# Nanobody substitutions against a RusA superfamily protein

The target was a Mycobacteriales protein of the crossover junction endodeoxyribonuclease RusA superfamily, possibly a single domain of it. The site combined a helical face with a neighbouring strand and loop near the N-terminus.

Target sequence: MTSHIVTTPWTKPPLSLNDRHHWRAKAHITADIRHTTAVLAKHSRVPTGAAHATVTLHYRPRDNRRRDADNLLATAKACFDGLIDHGLVTDDTPDLMTKAMPVIHPAVRGAAGELWLEITTTEGAQA

Starting nanobody (VHH): EVQLVESGGGLVQPGGSLRLSCAASGFPFEVYSMSWVRQAPGKGLEWVADISALSGIPYYVDSVKGRFTISRDNAKKSLYLQMNSLRAEDTAVYYCARVKASRTGEGHIDHRGQGTLVTVSS

Structure prediction before any mutation:
């Protein structure tokens, strides 16, 4: 069992339930998240062909205003689709991939927001 | 290590043109939004133009729209700023910047280069 962290170029979720986007703009943003995640996974040498993976989106906001983790689900789904495009697992089924609820962390004074992915894999993985 | 190296600055007359280049290394260039920012003598940093990751959608401050064109070449890991119809008020040090941001335009510059000087003078 191995753990991998993928740092993203975003300071806040590019998609949120609170954002008002035209549906075409949402489609472009979703595709960009998905592709970016696949590129980052390759750059970070995330394994391919894992027997099982647990994937979690983490967000540390720039401030401690109340936020619901449900507002991260659109960004998380696009990220997880990008990990599947990378080949993290051979099939997108619950038996092979556990998609954990996103985690919101406390802010750090003076720090910009940050998003990252945590990926835990078991046997069969190839980097 | 992230490196951003600007070039192409110089002295030019009003109405002239310059093309700035930025060579990027040490990170997956294509998935970061990039910016040109500038600092005129005695002033703070001013945002000039952004270009989104991947598809390369440009955004400009109003004072340069129609005169400046930001572009990127992801294969060469390079960022460009074509500056036309230059004015004295465009005189500044121009910096290439890597941006951590959402697509909503809120940006945080996490790296910038040393800059390249553009002087627009008769």
């Amino acid at each position: 069992m191995t753990s991998h962290i993928v740092t993203t170029p975003w300071t806040k979720p590019p998609l949120s339930l609170n954002d008002r986007h035209h549906w075409r703009a949402k489609a472009h943003i979703t595709a960009d998240i998905r592709h970016t995640t696949a590129v980052l996974a390759k750059h970070s040498r995330v394994p391919t062909g894992a027997a099982h993976a647990t994937v979690t989106l983490h967000y540390r906001p720039r401030d401690n205003r109340r936020r619901d983790a449900d507002n991260l689900l659109a960004t998380a789904k696009a990220c997880f689709d990008g990990l599947i495009d990378h080949g993290l697992v051979t099939d997108d089924t619950p038996d092979l991939m556990t998609k954990a609820m996103p985690v919101i962390h406390p802010a750090v004074r003076g720090a910009a927001g940050e998003l990252w992915l945590e990926i835990t894999t078991t046997e069969g993985a190839q980097a | 290590e992230v490196q951003l190296v600007e070039s192409g600055g110089g002295l030019v007359q009003p109405g002239g043109s310059l093309r700035l280049s930025c060579a990027a290394s040490g990170f997956p260039f294509e998935v970061y939004s990039m910016s040109w920012v500038r600092q005129a003598p005695g002033k703070g940093l001013e945002w000039v133009a952004d270009i989104s990751a991947l598809s390369g959608i440009p955004y400009y401050v109003d004072s340069v729209k129609g005169r400046f064109t930001i572009s990127r070449d992801n294969a060469k890991k390079s960022l460009y700023l074509q500056m036309n119809s230059l004015r004295a008020e465009d005189t500044a040090v121009y910096y290439c910047a890597r941006v951590k941001a959402s697509r909503t335009g809120e940006g945080h510059i996490d790296h910038r280069g040393q800059g390249t000087l553009v002087t627009v003078s008769s």

All structures and binding effects here came from computation, not measurement. Residues were numbered sequentially along each chain, without an antibody scheme. Each design was built on and compared with the baseline, the best design up to that point.

## CDR1 and the helical face

E30I replaced a binder glutamate that lay against target V39. With E30I, predicted binding weakened, and the starting design remained the baseline. The variant could not be placed reliably, so its contacts offered no explanation.

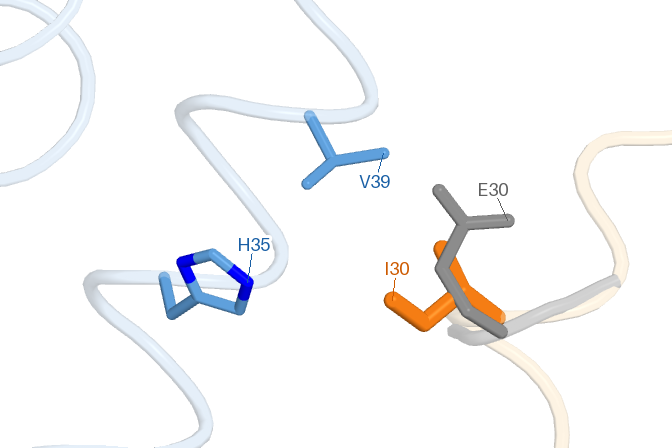
E30I laid onto the earlier pose near target H35 and V39, with the old side chain gray, the new one orange and target residues blue. Here and below, any dashes link polar atoms that lie close in one sampled model; the text follows the consensus of the predictions, so the two can differ.

V31Y enlarged a binder valine nestled among target T36, V39 and L40. When V31Y went into the binder, predicted affinity fell, so valine stayed. No dependable pose emerged, and the ring may have been too large for this patch of helix.

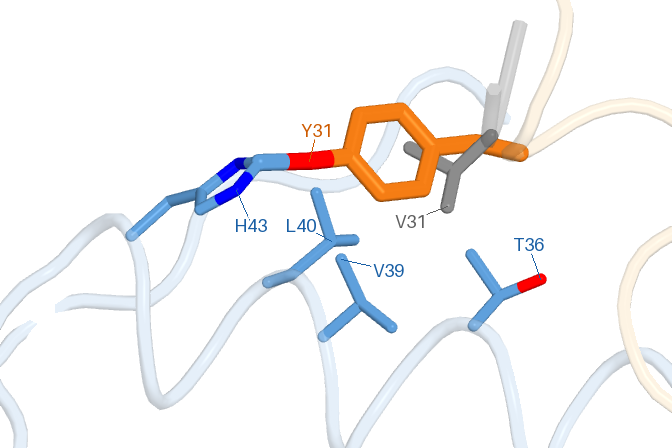
V31Y with target T36, V39, L40 and H43.

## CDR3 along the N-terminal loop

A101H changed a binder alanine whose backbone hydrogen-bonded to the backbone of target P9. Relative to the baseline, computed binding deteriorated, and the substitution was dropped. The binding geometry was uncertain, but a rigid ring close to the main chain might have disturbed that pairing.

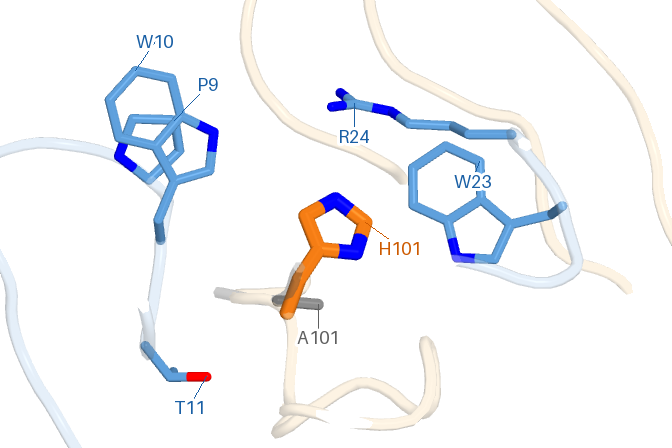
A101H with target P9, W10, T11, W23 and R24.

S102A removed the hydroxyl from a binder serine resting on target K12. The predicted effect was strongly favorable for binding, and this design became the baseline. Alanine kept the K12 contact, while binder R103 lost its contact with target I29 and binder E106 its salt bridge to target R62. These changes did not explain the gain. Possibly the hydroxyl had been shielded from water without finding a good partner.

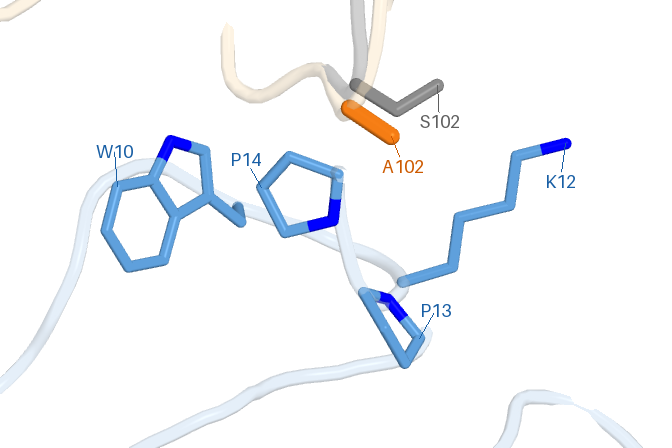
S102A with target W10, K12, P13 and P14.

## CDR1 and CDR3 between helix and loop

F27T+K100M altered binder F27, which grazed target H43, and binder K100, which leaned on target P9 and hydrogen-bonded to the T8 backbone. The variant's modelled binding fell far short of the baseline, and neither substitution was kept. With two changes and no trustworthy pose, the loss could not be assigned to either.

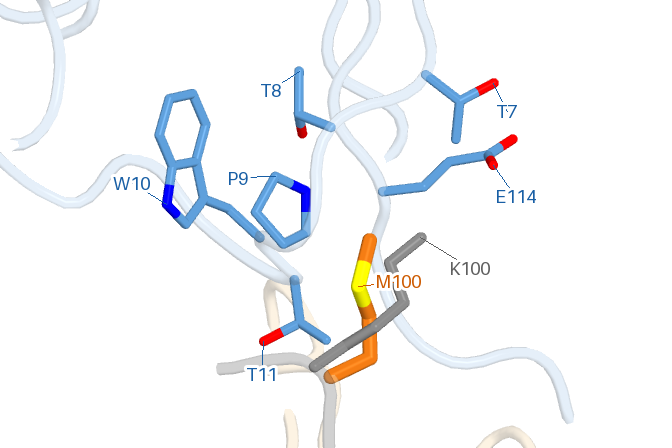
K100M laid onto the earlier pose, with target T8, P9, W10 and E114.

E30A shortened the binder glutamate, which in this baseline hydrogen-bonded to target H35 as well as touching V39. With E30A, predicted binding weakened sharply, and glutamate was retained. The model settled on no clear arrangement. Since isoleucine had also lost ground, the polar carboxylate probably contributed something that hydrocarbon could not.

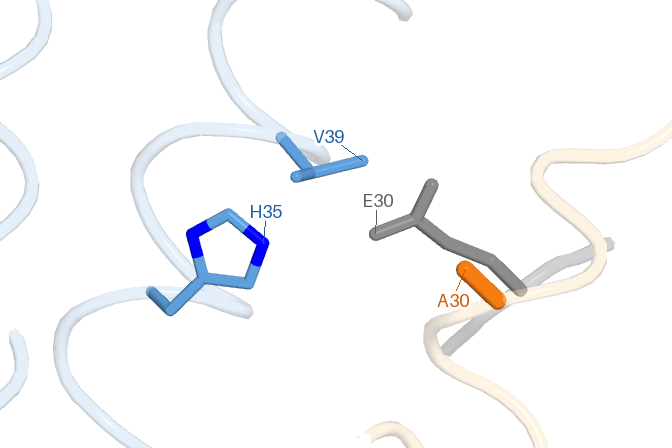
E30A with target H35 and V39.

Y32L exchanged the binder tyrosine lying on target P9 for a branched aliphatic residue. When it was introduced, expected affinity fell steeply, and the baseline stood. Leucine's contacts could not be established. Aromatic rings often stack well against proline, and leucine may have been a poor substitute for that flat face.

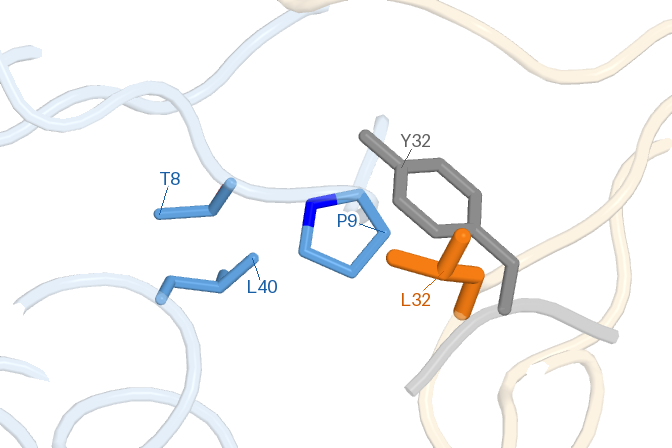
Y32L with target T8, P9 and L40.

K100T shortened the binder lysine that reached target P9 and the T8 backbone. Against the baseline, computed binding deteriorated greatly, so lysine stayed. The complex was too uncertain to read, though threonine was probably too short to make the same hydrogen bond.

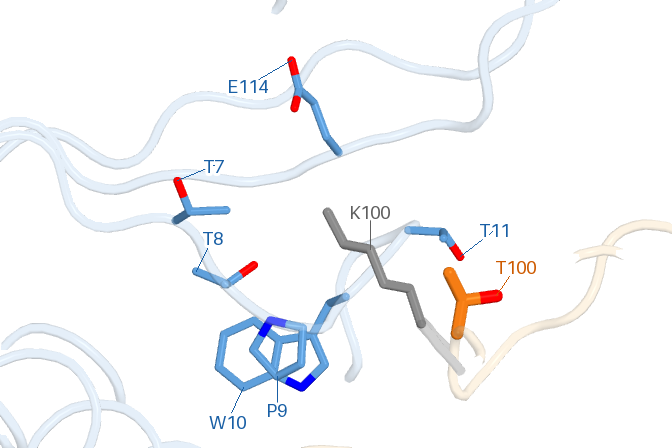
K100T laid onto the earlier pose, with target T8, P9, W10 and E114.

G26E added an acidic side chain where the binder only brushed target H43. The predicted effect on binding was about neutral, and the baseline kept glycine. Glutamate made equally marginal contact, which suggested that this position sat at the rim with room to spare.

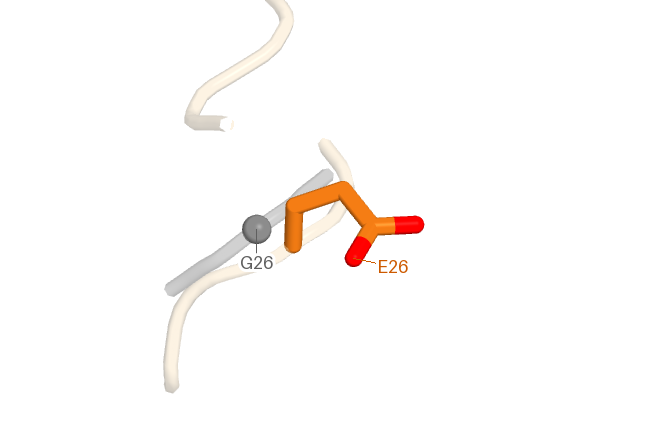
G26E, with no target residue close enough to be drawn.

A102T added a hydroxyl and a methyl group to the binder alanine against target K12. In predicted binding, the variant underperformed the baseline by a wide margin and was set aside. It gave no reliable pose. Both serine and threonine ranked below alanine, consistent with a tight spot suited to a small, nonpolar group.

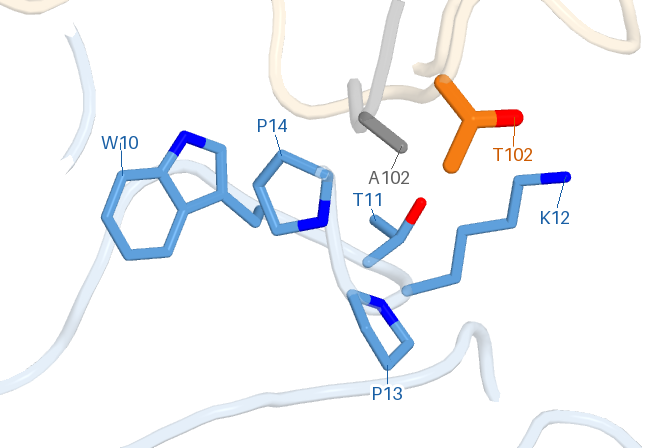
A102T with target W10, T11, K12, P13 and P14.

A101R put a long, charged side chain on the binder residue paired with the target P9 backbone. With A101R, predicted binding improved, and the substitution joined S102A in the baseline. The backbone hydrogen bond persisted, and binder R103 regained contact with target I29. The new side chain had no evident partner, leaving the gain largely unexplained, although its flexibility may have let it fit where histidine had not.

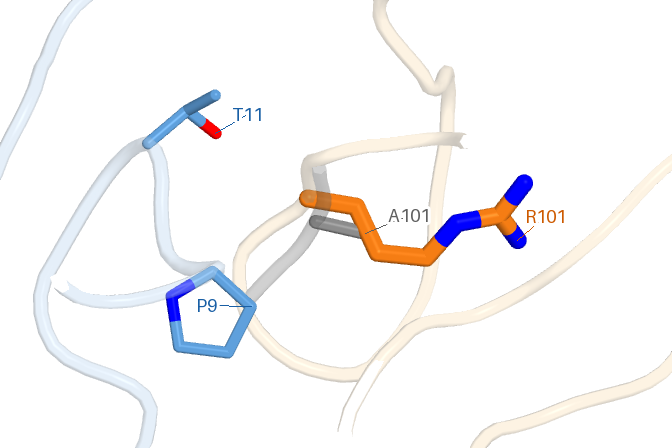
A101R with target P9 and T11.

## CDR2 and the neighbouring helix contacts

Y32R+L54D introduced two charges into the binder, replacing the tyrosine on target P9 and a leucine against target D32 and H35. When the pair went in, computed affinity dropped heavily, and both were discarded. No credible placement was found. Losing the ring or setting an acid beside target D32 could each have been costly, but this design did not separate them.

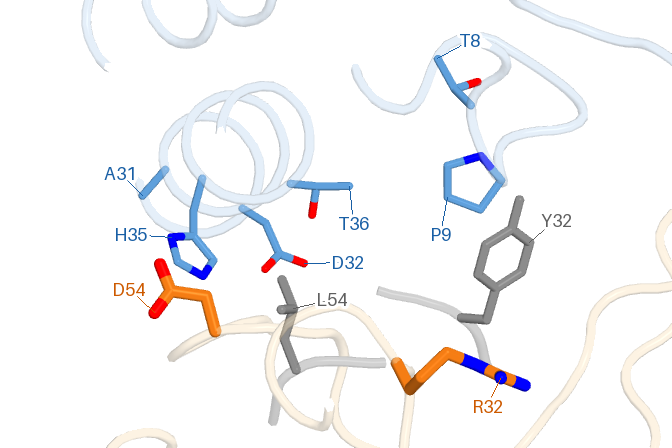
Y32R+L54D with target T8, P9, D32, H35 and T36.

S55R lengthened a binder serine that had only glancing contact with target H28. Relative to the baseline, modelled binding improved, and S55R was carried forward. Arginine formed a salt bridge with target D32, so the gain likely came from reaching an acidic group that serine had left untouched.

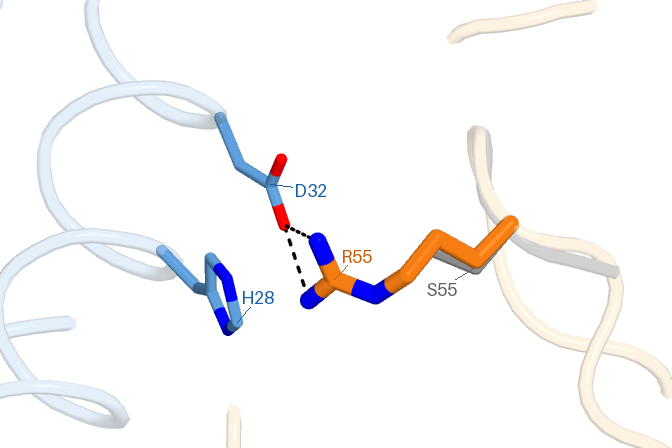
S55R with target H28 and D32.

## CDR1 and CDR3 across the site

Y32L again removed the binder's aromatic ring from target P9, now with binder R55 and R101 present. The predicted effect was strongly unfavorable for binding, and tyrosine stayed. Once more the pose was unresolved, and the gains elsewhere apparently could not make up for the missing tyrosine.

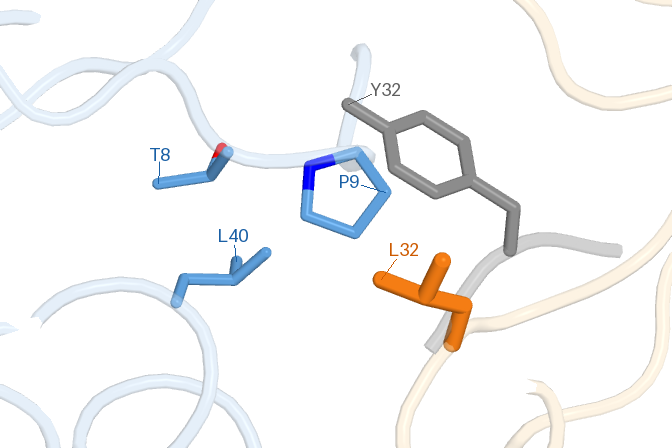
Y32L beside target T8, P9 and L40.

K100I placed a hydrophobic, branched residue where the binder lysine met target P9 and bonded to the T8 backbone. The variant's computed binding trailed far behind the baseline, and it was not kept. Isoleucine touched target P9, W10 and T11 but lost the hydrogen bond. Broader packing seemed a poor trade for lysine's long reach and charged tip, a combination that threonine and methionine also lacked.

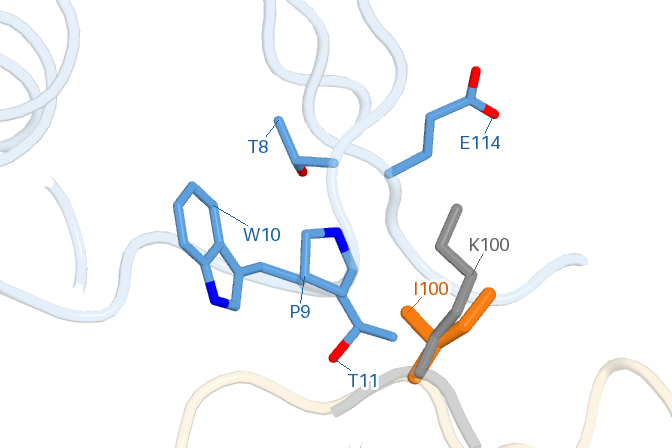
K100I with target T8, P9, W10, T11 and E114.

P28H replaced the binder proline seated against target H43. With P28H, predicted binding weakened severely, leaving the baseline unchanged. Histidine could not be positioned with confidence. Proline may have supplied both a compact contact surface and a restraint on the shape of CDR1.

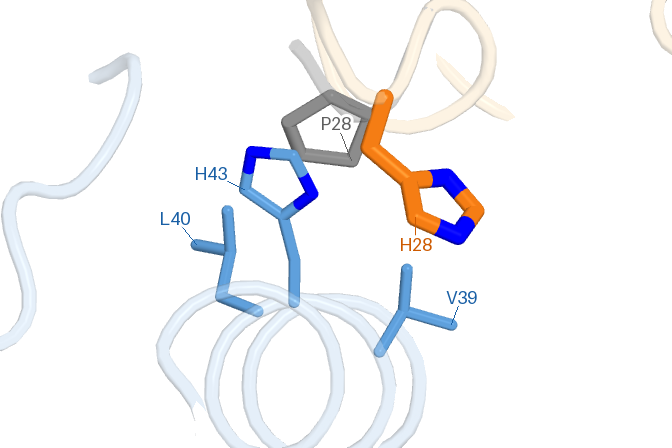
P28H with target V39, L40 and H43.

F27Y+R103Y introduced two tyrosines. Binder F27 skimmed target H43, while binder R103 by then lay against target P14 and I29, hydrogen-bonded to the P14 backbone and formed a salt bridge with target D19. When both substitutions went in, predicted affinity rose, and this design became the baseline.

Binder Y27 remained peripheral. Binder Y103 rested on target I29 and D32 and hydrogen-bonded to the latter, and binder R101 gained a backbone hydrogen bond with target T11. These contacts suggested a closer CDR3 fit as the reason, but neither substitution was tested alone.

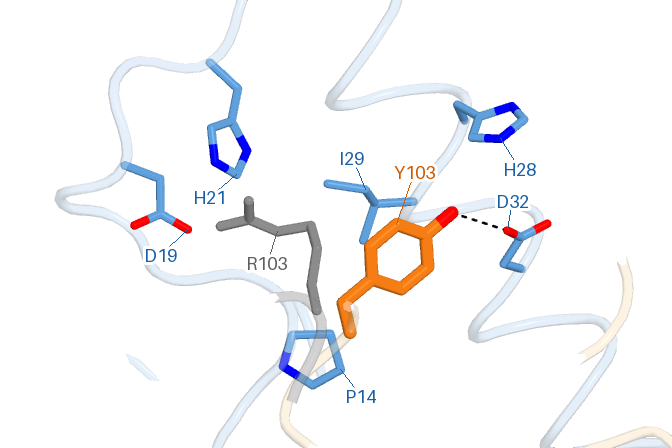
R103Y with target P14, D19, H21, H28, I29 and D32.

## The whole interface

The best design overall carried F27Y+S55R+A101R+S102A+R103Y. Its predicted binding ranked far above that of the start, and its interface was modelled with confidence.

Final sequence: EVQLVESGGGLVQPGGSLRLSCAASGYPFEVYSMSWVRQAPGKGLEWVADISALRGIPYYVDSVKGRFTISRDNAKKSLYLQMNSLRAEDTAVYYCARVKRAYTGEGHIDHRGQGTLVTVSS

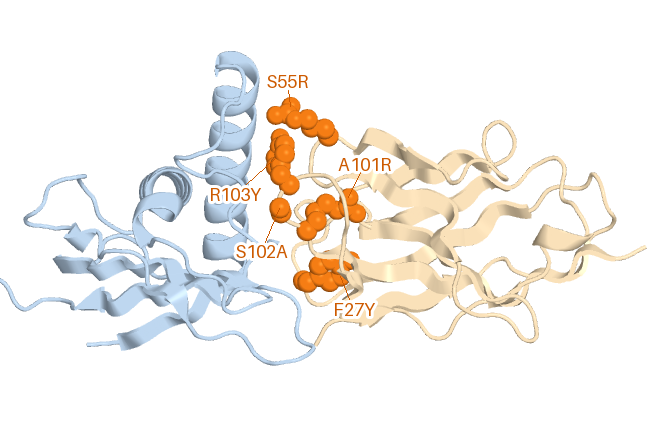
The final complex, with the target pale blue, the binder pale orange and side chains that differ from the start as orange spheres.

Along the target's N-terminal loop, the predictions favored backbone pairing between binder position 101 and target P9 and T11, with flexible arginine preferred to alanine or histidine. Around that pairing, they favored the binder's K100 reaching the target T8 backbone, small A102 against target K12, and aromatic Y32 on target P9.

On the helical face, the favored binder set compact nonpolar residues against the target: P28 on target H43, and V31 among target T36, V39 and L40. Binder L54, R55 and Y103 surrounded target D32 with packing, a positive charge and a hydrogen bond, though only R55 was assessed alone. Glutamate was preferred at binder position 30, despite not being among the final design's main contacts.

The predictions argued against bulkier rings at binder positions 28 and 31, nonpolar replacements at 30, hydroxyl-bearing residues at 102, and giving up Y32 or K100, even in exchange for wider hydrophobic contact.